The target is a macro domain-containing protein from an unclassified member of the Spirochaetota, possibly a single domain of the full protein.

Target sequence: MGKIKDNEVRIEILKGDITERPSDAIVNTSNDMLILGSGLGGAIRAKGGNAIAEELSKYKNINIGESVITSGGSLKTKYVIHMALSHFDEPVNEEDIPGALLNVLRMANQYGITTLSIPDISVGIVRVSPRKTAEKVFSTLKKFIETENKTLRLLEIVLWDIETLHIYQDVYTEIFE

Starting minibinder sequence: GYYQIYNFGDSEEDRLTPEFFRRQYELFEAIFDAEDNGDDSEAARSRIRRTRQAFVAVGEKLSRVRAAKH

All structures and effects reported here come from a structural model, so they are plausible predictions that no experiment has checked.

The first design carries F32→W in helix 1 of the binder and scores level with the starting sequence. F32 lies against target P91 and R127, and the larger indole keeps both partners while also reaching target I125. Either aromatic ring can offer a flat face to a proline ring and an arginine side chain, so phenylalanine may already supply what this patch needs. The starting sequence remains the incumbent.

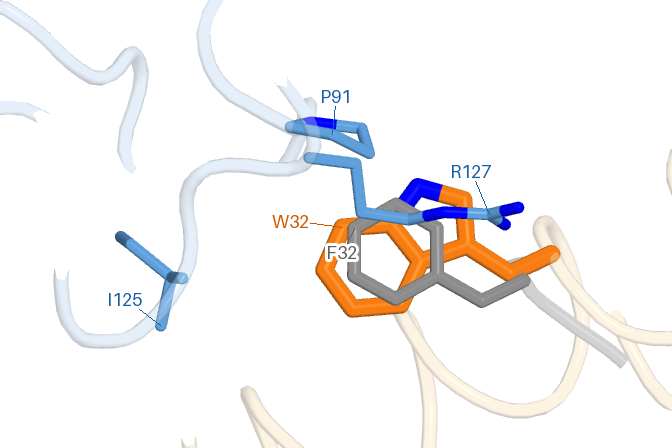
F32→W beside target P91, I125 and R127, with the old side chain in gray, the new one in orange and the target's residues in blue. Each close-up shows one of several predicted models, with close polar atoms joined by dashes; the discussion ignores those that don't recur across predictions.

L62→P, in helix 2, gives a far poorer predicted binder and is discarded. L62 makes a hydrophobic contact with target I35, whereas the proline variant cannot be placed on the target with any confidence. Proline lacks the amide hydrogen needed for helical hydrogen bonding and tends to kink a helix. The damage therefore probably extends beyond the leucine contact to the shape of helix 2.

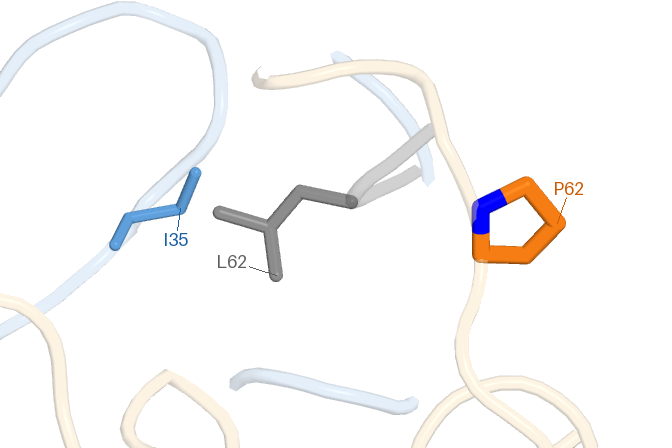
L62→P near target I35, with the variant superimposed on the earlier design's pose.

With Y6→F, in the binder's N-terminal loop, the modelled interface deteriorates. Y6 forms a backbone-to-backbone hydrogen bond with target G37 and rests against G37, G42, A43 and A46, whose minimal side chains let a ring come close. Phenylalanine preserves all of this and adds target S38, although a distant salt bridge between binder K69 and target E54 disappears. The local contacts do not explain why removing the hydroxyl is costly. Y6 is retained.

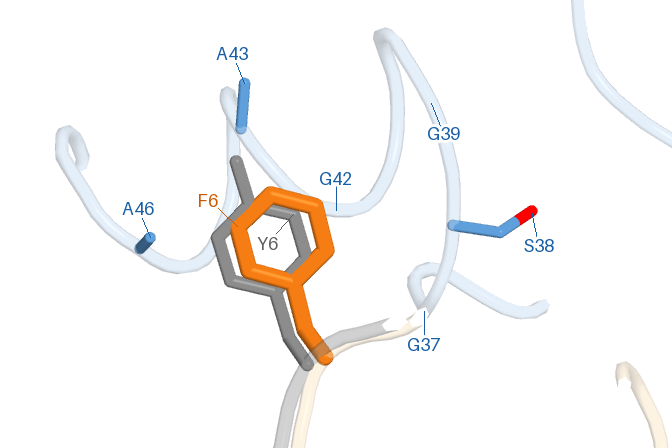
Y6→F with target G37, S38, G39, G42, A43 and A46.

The substitution R52→S in helix 2 is predicted to be deleterious. R52 engages target D89 through both a salt bridge and a hydrogen bond to its backbone, and the serine design has no reliable bound position. Serine is uncharged and much shorter, so it is unlikely to reproduce either interaction. This suggests that a long, positively charged side chain helps to anchor the helix at this acidic residue, and the arginine stays.

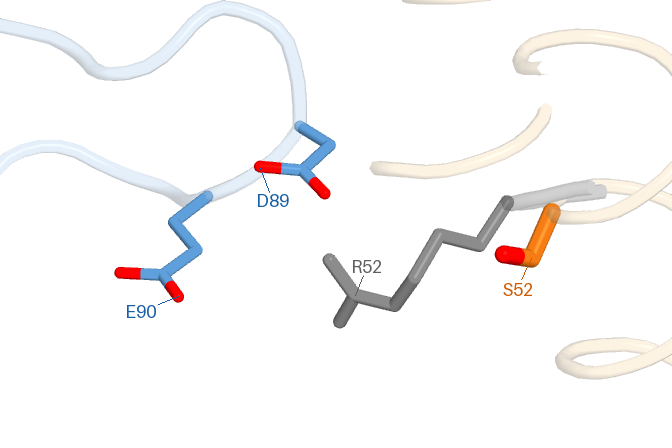
R52→S next to target D89 and E90.

F8→W, in the N-terminal loop, scores below the incumbent and is not adopted. F8 covers G42, R45 and A46 on a target helix. Tryptophan contacts the same residues and also donates a hydrogen bond to the backbone of target L36. Since the original contacts survive, they offer no direct account of the decline. The bulkier ring may sit less comfortably here, and an added hydrogen bond does not by itself make a design better.

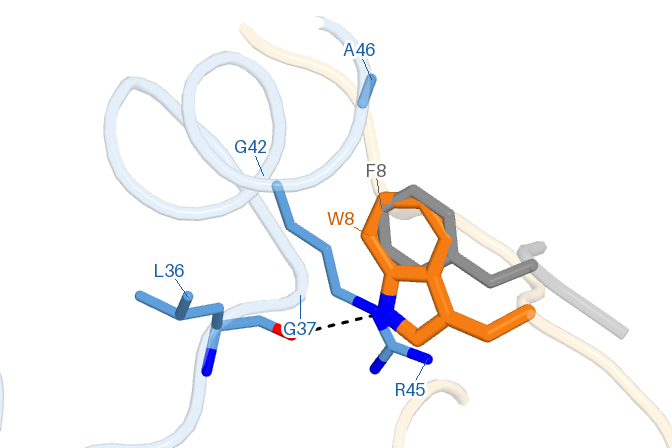
F8→W among target L36, G37, G42, R45 and A46.

At the same position, F8→H is expected to reduce affinity. Phenylalanine's contacts with target G42, R45 and A46 give way to a complex whose arrangement is uncertain. Histidine is smaller and more polar, and would be a weaker match for the nonpolar surface of the alanine and the arginine's aliphatic stem. Taken with the tryptophan result, this points to a preference for a wholly nonpolar ring of intermediate size. F8 is kept.

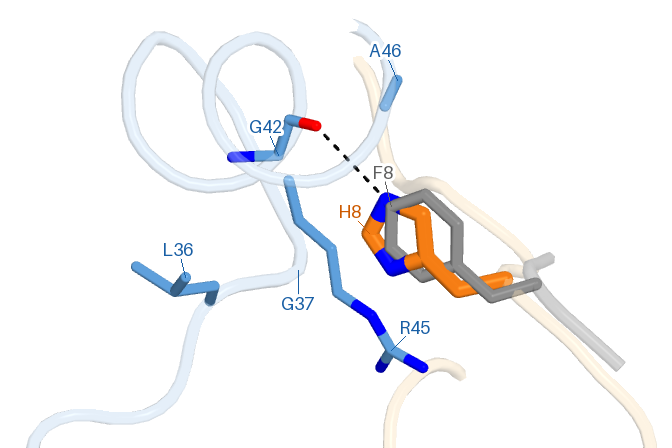
F8→H among target L36, G37, G42, R45 and A46.

G59→A, in helix 2, scores far above the incumbent. Glycine only grazes target M33 and F88, while the methyl group of alanine settles against both. The likely explanation is that it fills a small gap between hydrophobic side chains. Alanine also favors helical structure much more than glycine does, which may steady this part of the binder. The design becomes the incumbent, and A59 is carried forward.

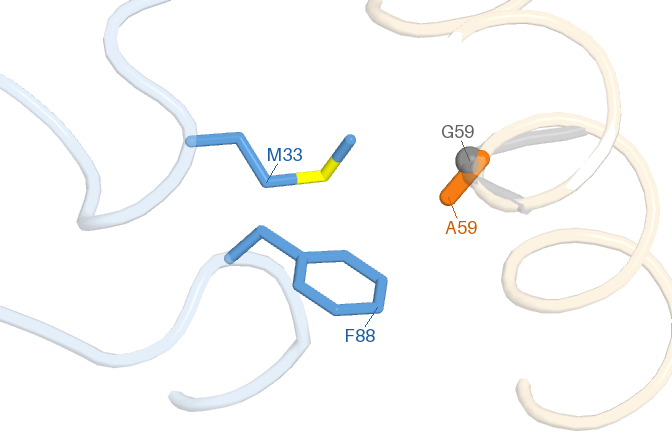
G59→A facing target M33 and F88.

On this background, Y6→S makes a much poorer predicted binder. Serine keeps the backbone hydrogen bond with target G37 but loses the ring's packing against G37, G42, A43 and A46. The main-chain bond alone thus appears insufficient. Phenylalanine, which kept the ring, also fell short of tyrosine, so the position seems best served by a ring and a hydroxyl together. The incumbent is unchanged.

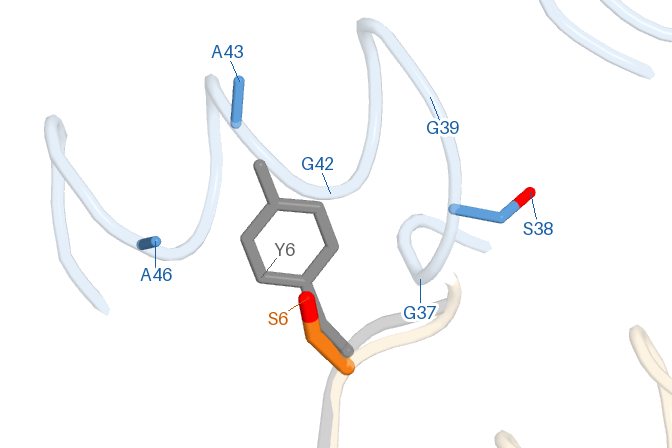
Y6→S with target G37, S38, G39, G42, A43 and A46.

The modelled interface improves with F55→L in helix 2. Leucine contacts target F88 and D89, just as phenylalanine does, and further along the helix binder L62 loses its contact with target I35. These contacts do not account for the gain. One possibility is that a smaller hydrophobic side chain fits more easily against target F88, which also touches A59 one helical turn away. This design, containing both A59 and L55, takes over as the incumbent.

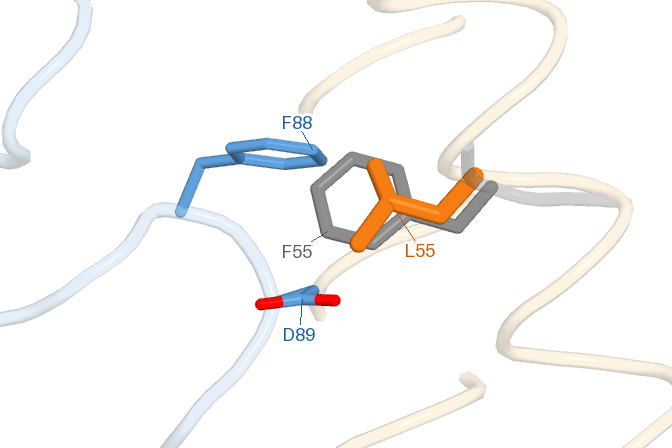
F55→L against target F88 and D89.

Y2→W, near the binder's N-terminus, is predicted to be neutral. In the incumbent, Y2 makes a backbone-to-backbone hydrogen bond with target G39 and nestles against G39, L40, V123 and W160. Tryptophan merely brushes G39, but binder Y3 gains a contact with target I125 and binder Y6 gains one with S38. These may offset the loss, or the end of the chain may contribute less than its contacts imply. The substitution is not taken up.

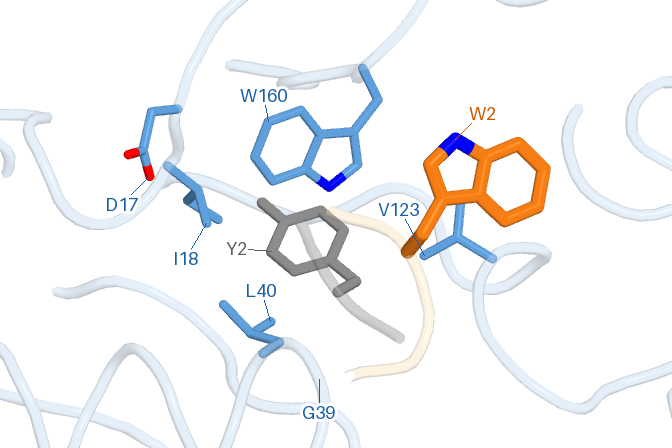
Y2→W with target D17, I18, G39, L40, V123 and W160.

Introducing L27→F into helix 1 is expected to reduce affinity. Both side chains touch target D89, so the ring finds no new partner. Meanwhile binder R52 loses its hydrogen bond to the D89 backbone, and binder F21 no longer contacts target L36. The extra bulk plausibly disturbs the arrangement around D89, where the earlier serine substitution already suggested that R52 matters. Leucine stays.

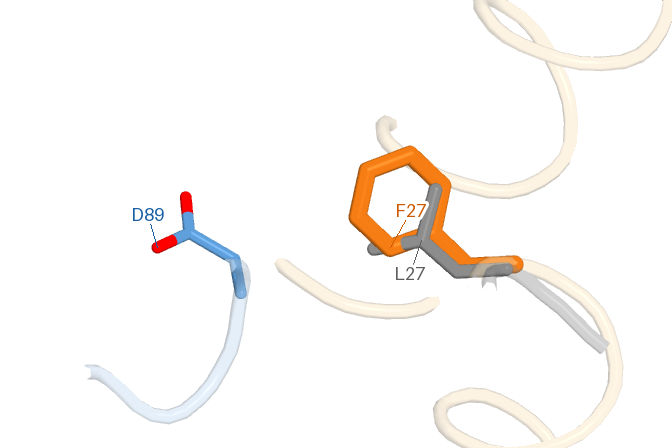
L27→F beside target D89.

L55→R, in helix 2, is predicted to be strongly deleterious. Arginine keeps leucine's contacts with target F88 and D89 and adds a hydrogen bond to the F88 backbone, but it forms no salt bridge with D89. Binder Q24 loses its own hydrogen bond to the F88 backbone, binder V56 parts from F88, and binder F21 parts from target L36. New contacts from binder Y3 to target I125 and from binder R66 to target I35 do not compensate. A long, charged side chain seems to displace existing interactions at a site better suited to a compact hydrophobic one, consistent with leucine also outperforming phenylalanine. L55 is retained.

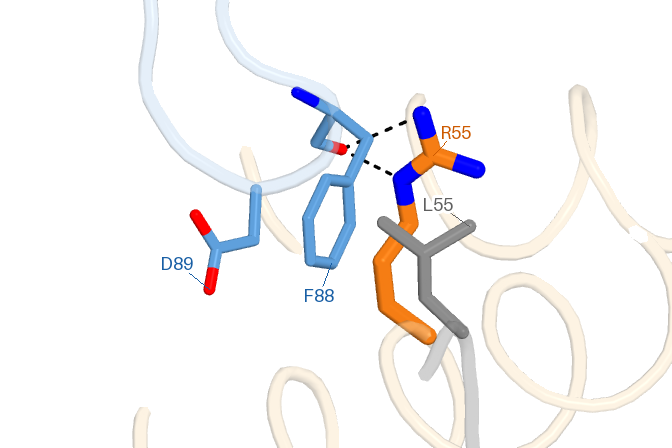
L55→R against target F88 and D89.

The design with Y2→F scores about the same as the incumbent. Phenylalanine keeps only the contact with target W160, giving up tyrosine's backbone hydrogen bond with G39 and its packing against G39, L40 and V123. Elsewhere, binder F32 picks up target V126. Both replacements for Y2 shed most of its contacts without a clear penalty, which suggests that those contacts are not critical. Tyrosine remains in place.

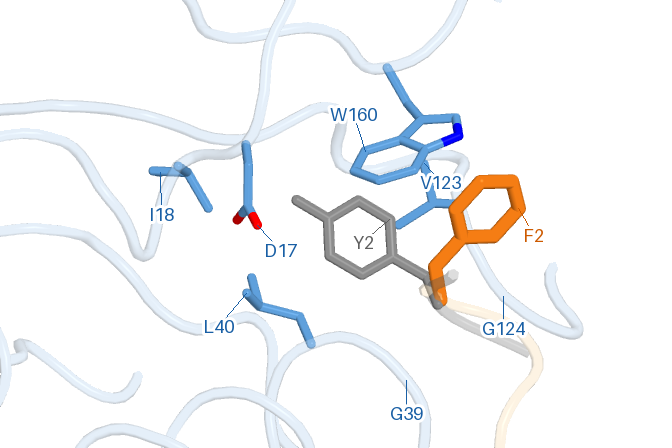
Y2→F with target D17, I18, G39, L40, V123, G124 and W160.

For Y3→F, at the adjacent loop position, the modelled interface neither improves nor deteriorates appreciably. Y3 touches target G124, and phenylalanine extends this contact to G39 and V123. The hydroxyl appears dispensable here, unlike that of binder Y6, but the wider contact brings no clear benefit. The incumbent stands.

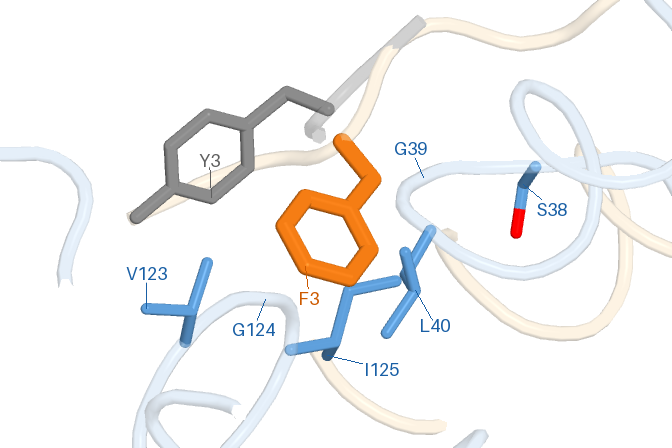
Y3→F with target S38, G39, L40, V123, G124 and I125.

F21→L, in helix 1, yields a poorer predicted binder and is rejected. F21 spans the target loop formed by I35, L36, G37 and S38, while leucine reaches only G37 and S38. Binder R66 also exchanges its hydrogen bond to the backbone of target L56 for one to that of L34. The lost hydrophobic contacts with I35 and L36 are the likeliest cause. The same exchange of phenylalanine for leucine helped at position 55, but this site seems to need the ring's breadth.

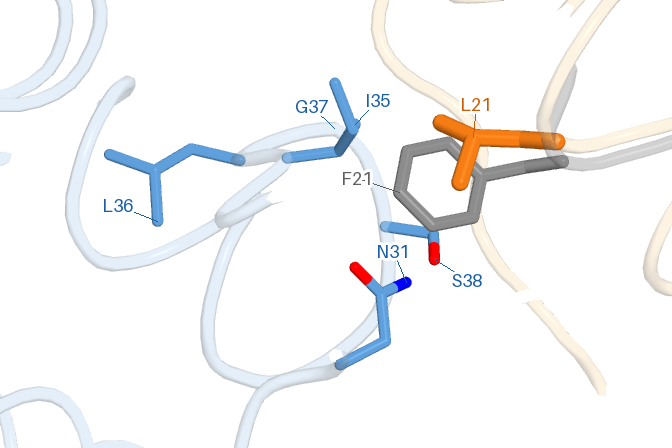
F21→L alongside target N31, I35, L36, G37 and S38.

The best design overall is G59→A/F55→L. It is a far better predicted binder than the starting sequence, and its interface is modelled with confidence.

Final sequence: GYYQIYNFGDSEEDRLTPEFFRRQYELFEAIFDAEDNGDDSEAARSRIRRTRQALVAVAEKLSRVRAAKH

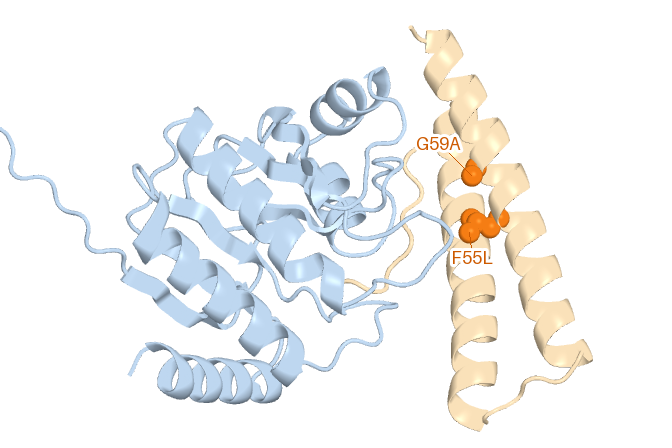
The whole final complex, with the target in pale blue, the binder in pale orange and the side chains that differ from the start as orange spheres.

The predictions favor a binder that meets target M33 and F88 with modest hydrophobic side chains on a continuous helix: alanine at position 59 and leucine at 55. Around target D89, they favor arginine at binder position 52 and leucine at 27. The target's I35–S38 loop is best covered by phenylalanine at 21, and the helical surface from G42 to A46 by tyrosine at 6 and phenylalanine at 8. Binder positions 2, 3 and 32 tolerate the aromatic exchanges tried, without gain.

The final model also places binder F20 against target M33, I35 and F88, and binder F28 against D89, E90, P91 and I125. Binder D14 and D36 form salt bridges with target R45 and R127, respectively, and binder Q4, Q24, R66 and H70 hydrogen-bond to the target's backbone. These positions were not varied, so their individual importance is untested.

The predictions disfavor proline at binder position 62, arginine at 55, extra bulk at 8 or 27, histidine at 8, removal of the hydroxyl at 6, and smaller side chains at 6, 21 or 52. Across these designs, a close fit that preserves neighboring interactions appears to matter more than an additional contact or hydrogen bond.